# Nanobody mutations at the surface of the sugar phosphate isomerase YwlF

The target was YwlF, a sugar phosphate isomerase from bacteria of the Terrabacteria group, and the binder was a 112-residue nanobody. All structures and effects reported here came from a computational model and remain predictions, unverified by experiment.

Target sequence: MKIALGSDHGGFVLKEEIKGHLLAKGYEVEDFGCYSLDSVDYNEAAISVSEGVASGLFNRGILVCGTGIGMSIMANKVKGIRAALVHDLFTAKATREHNDTNVLTMGGRVIGGGLALDIVDTWLETEFSNAERHLRRITKINNY

Starting nanobody: EVQLVESGGGLVQAGGSLRLSCVASGITLGGILQAWYRQPPGNERDWVATILFHYLYYADSVKGRFTVSRDNAKNTLYLQMNSLEPEDTATYYCWDRGDDIWGQGTLVTVSS

Predicted starting complex, target first:
Amino acid sequence: MKIALGSDHGGFVLKEEIKGHLLAKGYEVEDFGCYSLDSVDYNEAAISVSEGVASGLFNRGILVCGTGIGMSIMANKVKGIRAALVHDLFTAKATREHNDTNVLTMGGRVIGGGLALDIVDTWLETEFSNAERHLRRITKINNY
Amino acid sequence: EVQLVESGGGLVQAGGSLRLSCVASGITLGGILQAWYRQPPGNERDWVATILFHYLYYADSVKGRFTVSRDNAKNTLYLQMNSLEPEDTATYYCWDRGDDIWGQGTLVTVSS
């Protein structure tokens, strides 16, 4: 599974922790920045990750900023992306099972690394349910 | 009218080189994501290479032999193909994700 990562400066530390975790678990990872704590707009990282996922170059994307909200908004502007802002294990599972999300966003100022890594593992390891009602709703989202 | 037109295909001996061009009209290729695909005779279309902003990605079968690039001044995407093998024989297509358009293709035949 190929995973694209991105952050702004507010998400940088958490994104680096996630990157190390994924590499240790044997995932193939591409990091679209940022690469330091210097202030930077989240838009380029969000676009790079989201376009890579939407094109099929990557299977999943993970985007981190201070709150995760800006990343979620920007990612969802890219056709073919279903991004979910997730800060708990229940919604990490639900968004995969029900919404077949392909981009995960989180806030580095909102959650600590321990919960974040558990969310990432849950989100990557949970399969879409393929229930007919969920497929129908996803189709409406994708065609809007 | 928005279109992509590939050129530069032809017959080449194994070990040779070709440079494919994909000229865009009606759009500017700059920005986000373009790719090369190929369709071997009688087979499915396979991914070859992608340029995402300035990042370059290659299928394992072409790594080290092929190079994708873009010239913004000429509104042209390129594929430099070196050390060609008979297995590289295919019709090569360029794709622009932004407008979701494909070129008509250019045939590359590599003889042994």
């Amino acid at each position: 599974m190929k995973i694209a990562l991105g952050s702004d400066h507010g998400g940088f530390v958490l994104k680096e922790e996630i990157k190390g975790h994924l590499l240790a678990k044997g995932y193939e990872v591409e990091d679209f920045g940022c690469y330091s704590l210097d202030s930077v707009d989240y838009n380029e990282a969000a676009i790079s990750v989201s376009e890579g996922v939407a094109s099929g170059l990557f299977n999943r994307g993970i985007l981190v900023c201070g709150t995760g909200i800006g990343m979620s908004i920007m990612a969802n502007k890219v056709k073919g992306i279903r991004a979910a802002l997730v800060h708990d294990l229940f919604t990490a599972k639900a968004t995969r099972e029900h919404n077949d999300t392909n981009v995960l966003t989180m806030g580095g100022r909102v959650i600590g690394g321990g919960l974040a890594l558990d969310i990432v593992d849950t989100w990557l390891e949970t399969e879409f349910s393929n229930a007919e009602r969920h497929l129908r709703r996803i189709t409406k989202i994708n065609n809007y | 009218e928005v279109q992509l037109v590939e050129s530069g295909g032809g017959l080449v001996q194994a070990g040779g080189s070709l440079r494919l061009s994909c000229v865009a009209s009606g759009i500017t290729l700059g920005g986000i994501l373009q790719a090369w695909y190929r369709q071997p005779p009688g087979n499915e279309r396979d991914w070859v290479a992608t340029i995402l902003f300035h990042y370059l990605y290659y299928a394992d079968s072409v790594k080290g032999r092929f190079t994708v690039s873009r010239d913004n001044a000429k509104n042209t995407l390129y594929l430099q193909m070196n050390s060609l093998e008979p297995e590289d024989t295919a019709t090569y297509y360029c794709w622009d994700r932004g407008d979701d358009i494909w070129g008509q293709g250019t045939l590359v035949t590599v003889s042994s």

Residues are numbered sequentially along each chain, not by an antibody scheme. The site on the target comprised a helical stretch running from Glu44 to Ser55, the strand residue Glu30, and loop residues including Phe32, Leu57, Phe58 and Lys79.

In the starting design, which served as the first lead, the nanobody's CDR1 residues Ile32 and Leu33 rested on target Glu51 and Ser55, respectively, and its framework Trp47 lay against target Leu57. CDR2 contributed Leu52, Phe53, Tyr55 and Tyr57, and CDR3 contributed Trp95 and Arg97.

## W95Y/R97K

The CDR3 mutant W95Y/R97K was predicted to diminish binding greatly. In the current lead, both binder residues packed against target Ser55, and Arg97 also formed a salt bridge with target Glu51 and a hydrogen bond to the Lys79 backbone. The mutant could not be placed on the target with confidence. Lysine keeps the charge but lacks the broad guanidinium group that can serve two partners at once, and tyrosine is smaller than tryptophan. Either change may have been responsible.

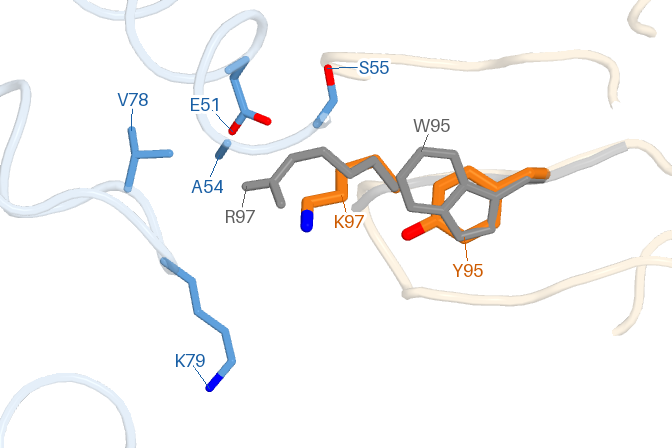
R97K and W95Y overlaid on the earlier pose near target Glu51, Ser55 and Lys79, with old side chains in gray, new ones in orange and target residues in blue. Throughout, dashed lines are the polar contacts of just the one model drawn; the text goes by what most predictions agree on, which may be fewer bonds.

## L33Y/Y57L

L33Y/Y57L was predicted to be strongly deleterious. Binder Leu33 had contacted target Ser55, while binder Tyr57 had hydrogen-bonded to target Glu30 and packed against Glu30, Leu57 and Phe58. No reliable pose emerged. Leucine offers neither a ring nor a hydroxyl at position 57, and tyrosine may have crowded position 33.

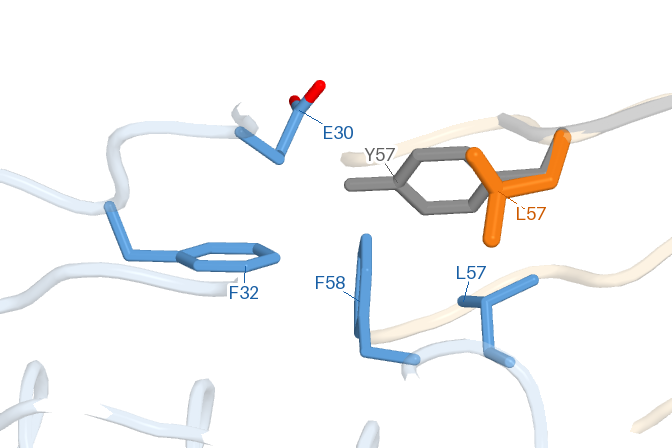
Y57L superimposed on the earlier pose, with target Glu30, Phe32, Leu57 and Phe58.

## Y57S/R97F

Combining Y57S with R97F was predicted to be highly damaging, and the binding mode became uncertain. Serine retains a hydroxyl but is probably too short to reach target Glu30 or cover Leu57 and Phe58. Phenylalanine cannot reproduce the polar bonds from binder Arg97 to target Glu51 and Lys79.

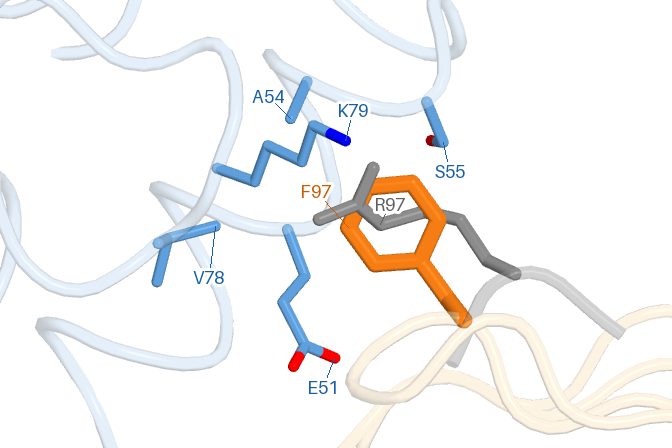
R97F beside target Glu51, Ser55 and Lys79.

## F53S/Y55M

The CDR2 mutant F53S/Y55M was predicted to diminish binding. Binder Phe53 had lain on target Ile47 and Ser48, and binder Tyr55 on target Phe32. Removing both rings may have cost packing surface, although the modelled pose was too uncertain to show this.

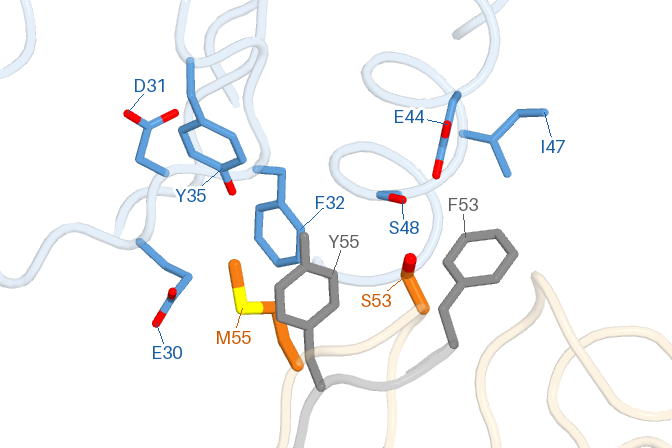
Y55M and F53S near target Phe32, Glu44, Ile47 and Ser48.

## F53Y/R97Q

For F53Y/R97Q, a large deleterious effect was predicted, with no dependable pose. The first mutation merely added a hydroxyl to the ring facing target Ile47 and Ser48. The second removed the charge opposite target Glu51, since glutamine can donate hydrogen bonds but cannot form a salt bridge. R97Q was thus the likelier cause, though it was not tested alone.

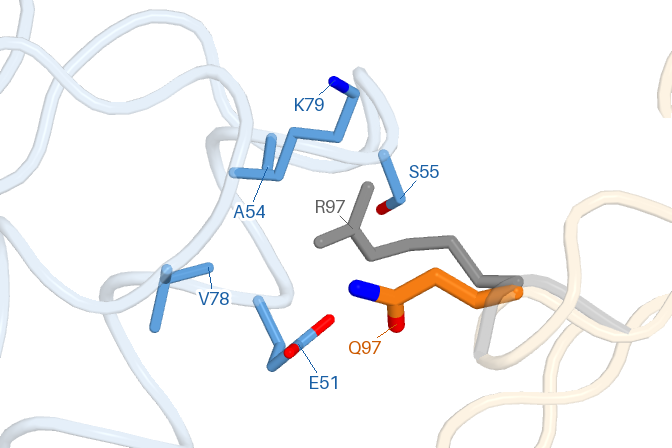
R97Q laid onto the earlier pose, near target Glu51, Ser55 and Lys79.

## Y57T/R97Y

Y57T/R97Y was predicted to diminish binding severely, and the model settled on no clear arrangement. Threonine presumably lacked the reach of binder Tyr57 toward target Glu30 and Phe58, while tyrosine at position 97 offered no positive charge to target Glu51.

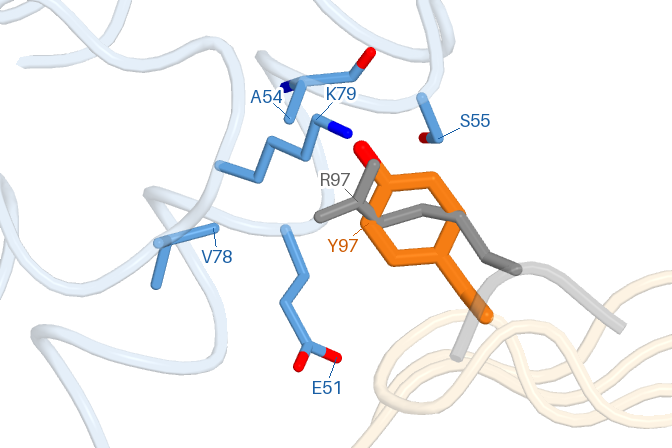
R97Y alongside target Glu51, Ser55 and Lys79.

## L52P/Y55P

Introducing two prolines into CDR2, L52P/Y55P, was predicted to be very damaging. Binder Leu52 and Tyr55 had both packed on target Phe32, with Leu52 also touching Ser48. The mutant lacked a credible pose. Proline restricts the backbone and removes an amide hydrogen, so the loop may have been distorted as well as deprived of these contacts.

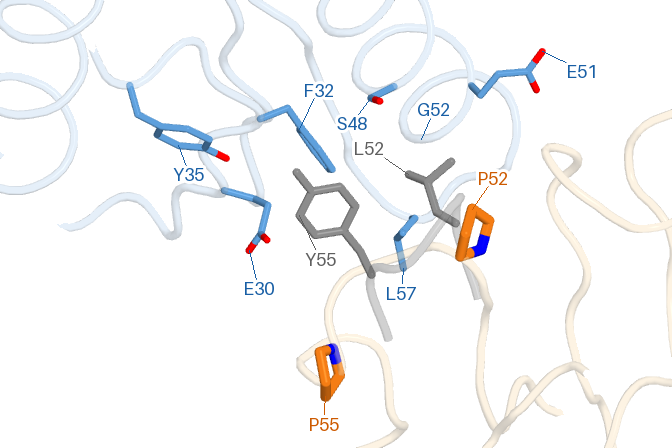
L52P and Y55P overlaid on the earlier pose, near target Phe32, Ser48 and Leu57.

## T50V/F53L

T50V/F53L was predicted to be markedly deleterious, leaving the complex poorly defined. Binder Thr50 had only grazed target Leu57, and valine preserves its shape while removing its hydroxyl. Leucine replaced the ring over target Ile47 and Ser48 with a smaller nonpolar group. The original contacts did not readily explain so large an effect from two conservative mutations.

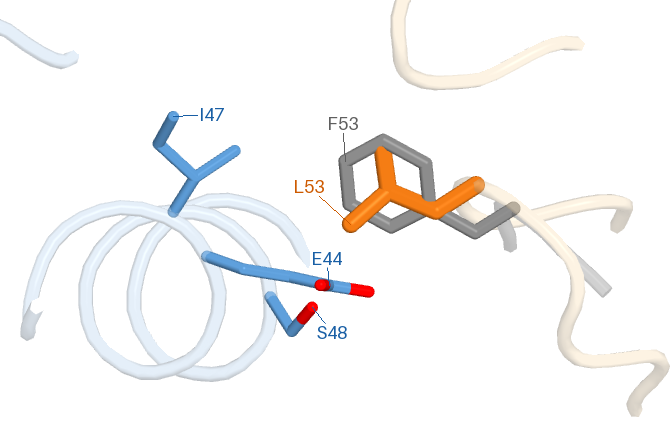
F53L near target Glu44, Ile47 and Ser48.

## Y55W

The single mutation Y55W was predicted to be neutral and was not retained. Binder Trp55 packed against target Phe32 as tyrosine had, suggesting room for a larger ring. The hydrogen bond from binder Tyr57 to target Glu30 disappeared without an evident net cost, so that bond may not be essential.

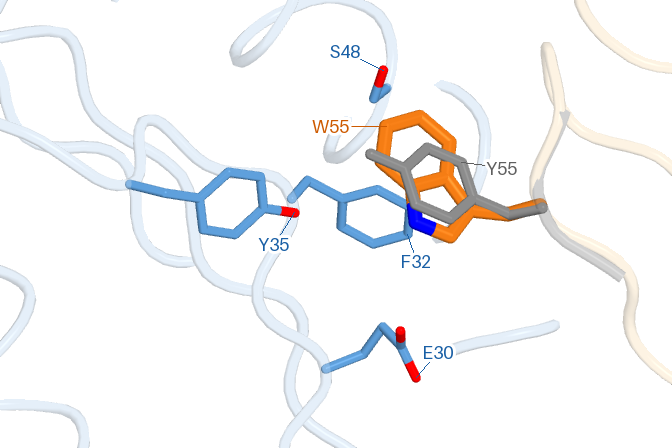
Y55W with target Glu30, Phe32, Tyr35 and Ser48.

## T50N

On its own, T50N was predicted to diminish binding sharply, and no trustworthy pose was obtained. The marginal contact between binder Thr50 and target Leu57 could hardly account for this. Threonine's β-branched side chain may help support the base of CDR2, or the polar amide may sit poorly beside the target's leucine.

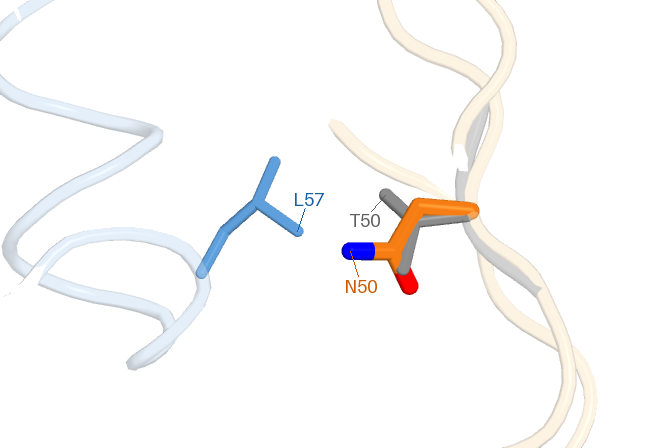
T50N superimposed on the earlier pose beside target Leu57.

## L33M/Y57I

The mutant L33M/Y57I was predicted to be deleterious, and its placement was uncertain. Methionine kept a nonpolar side chain at the position facing target Ser55, whereas isoleucine removed the ring that had met target Glu30, Leu57 and Phe58. Every replacement of binder Tyr57 had now fared poorly, consistent with a need for that ring, but each had been accompanied by another mutation.

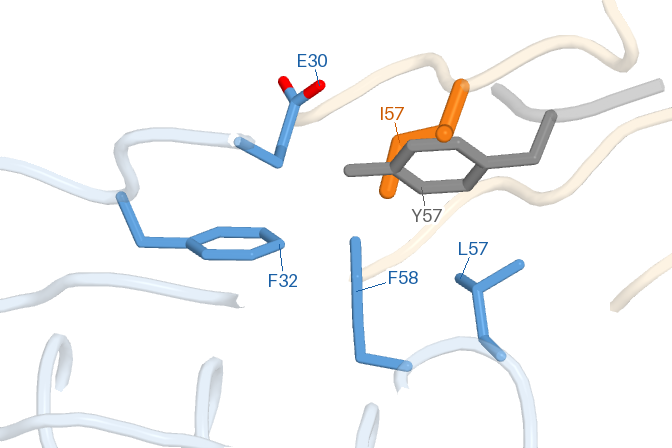
Y57I among target Glu30, Phe32, Leu57 and Phe58.

## Y55H

Y55H was predicted to be tolerated, with no clear gain, and the current lead was kept. Binder His55 still packed on target Phe32. Elsewhere, binder Phe53 and Arg97 gained packing against target Glu44 and Glu51, respectively, while binder Trp95 lost contact with target Ser55. Position 55 therefore appeared to accept aromatic rings of quite different sizes.

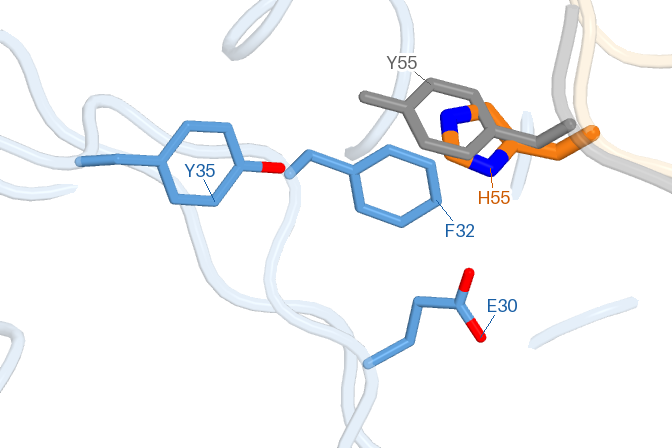
Y55H next to target Glu30, Phe32 and Tyr35.

## F53R/Y55W

F53R/Y55W was predicted to boost binding and became the current lead. Where binder Phe53 had packed on target Ile47 and Ser48, Arg53 formed a salt bridge with Glu44 and a hydrogen bond to Ser48. Binder Trp55 maintained the contact with target Phe32. Because Y55W alone had been neutral, the gain most likely came from arginine, whose long, charged side chain suited the acidic and polar groups on this part of the helix.

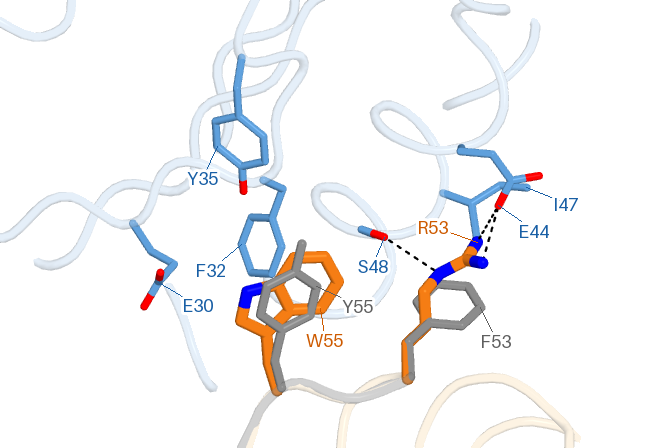
F53R and Y55W with target Phe32, Glu44, Ile47 and Ser48.

## G30S/G98R

Adding G30S in CDR1 and G98R in CDR3 was predicted to be beneficial, and both were carried forward. Neither position touched the target consistently before or after mutation, so contacts did not explain the gain. Replacing glycines may have stiffened the loops, or the added positive charge may have complemented the acidic site at a distance.

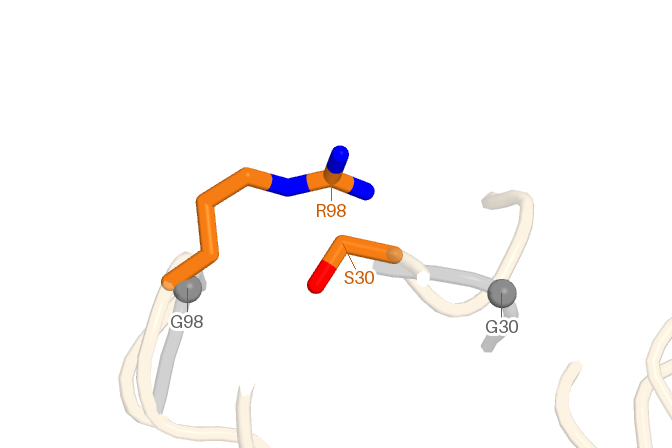
G30S and G98R, with no target residue near enough to be drawn.

## D99N

The further CDR3 mutation D99N was predicted to be advantageous and joined the current lead. Neither binder Asp99 nor Asn99 made a persistent target contact. Since asparagine has nearly the same shape without the negative charge, weaker long-range repulsion from the target's glutamates was a plausible, though unconfirmed, explanation.

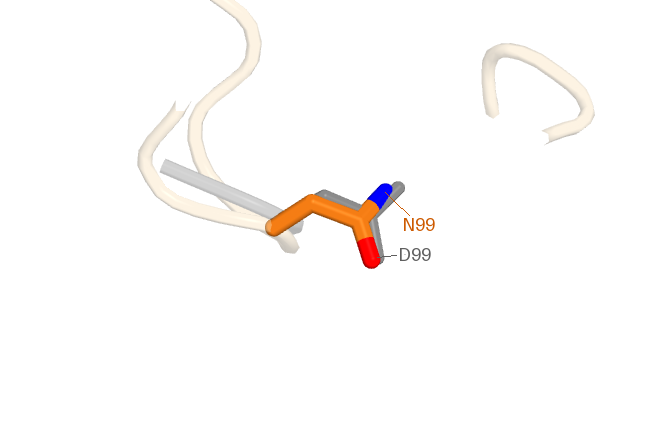
D99N, with no target residue within drawing range.

## T50N in the updated lead

Applied to the current lead, T50N was again predicted to be strongly damaging and was discarded. Binder Thr50 by now packed against target Leu57, whereas the mutant had no well-defined pose. The same result in two backgrounds suggested that asparagine fits this position poorly.

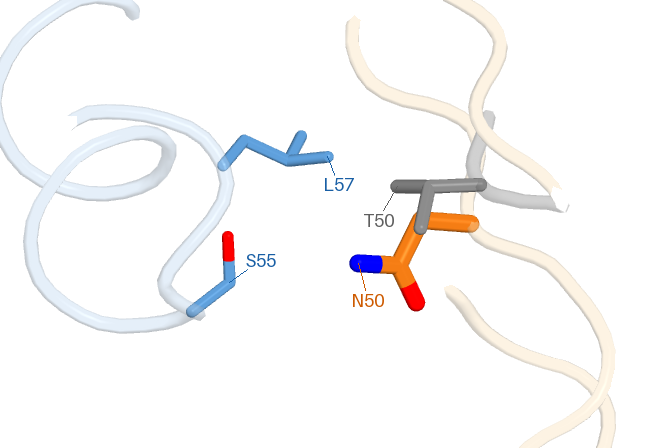
T50N near target Ser55 and Leu57.

## The resulting design

The best design carried G30S/F53R/Y55W/G98R/D99N. It was predicted to bind far better than the starting nanobody, although its interface was modelled with only moderate confidence.

Final nanobody: EVQLVESGGGLVQAGGSLRLSCVASGITLSGILQAWYRQPPGNERDWVATILRHWLYYADSVKGRFTVSRDNAKNTLYLQMNSLEPEDTATYYCWDRRNDIWGQGTLVTVSS

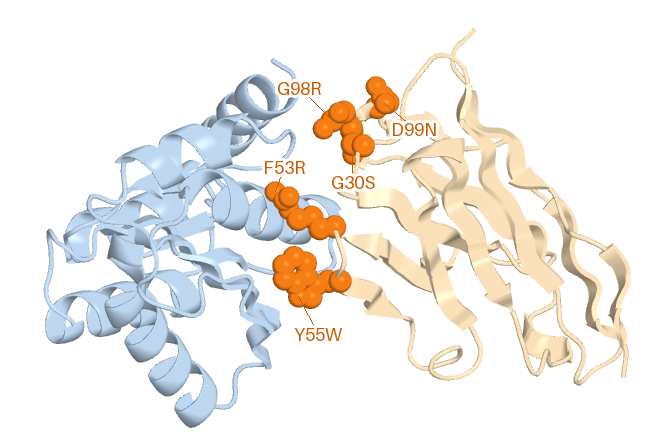
The final complex, with the target in pale blue, the nanobody in pale orange and side chains that differ from the start as orange spheres.

## What the target wants from a binder

The predictions favored two arginines facing the target's acidic helix. Binder Arg53 bonded to Ser48 and to both the side chain and backbone of Glu44, while binder Arg97 linked Glu51 and the Lys79 backbone. Less negative charge in CDR3 also accompanied better predicted binding, even without direct contact.

Around these polar bonds, the model favored aromatic and nonpolar packing. Binder position 55 accepted tyrosine, tryptophan or histidine against target Phe32, and binder Tyr57 covered target Glu30, Leu57 and Phe58. The nanobody's Trp47, Thr50 and Leu52 gathered around target Leu57, while its Ile32, Leu33 and Trp95 lay along the helix from Ile47 to Ser55.

The clearest mutation to avoid was T50N. The predictions also disfavored replacing binder Arg97, even with lysine, exchanging binder Tyr57 for a non-aromatic residue, and placing prolines in CDR2, although these conclusions rested on double mutants alone.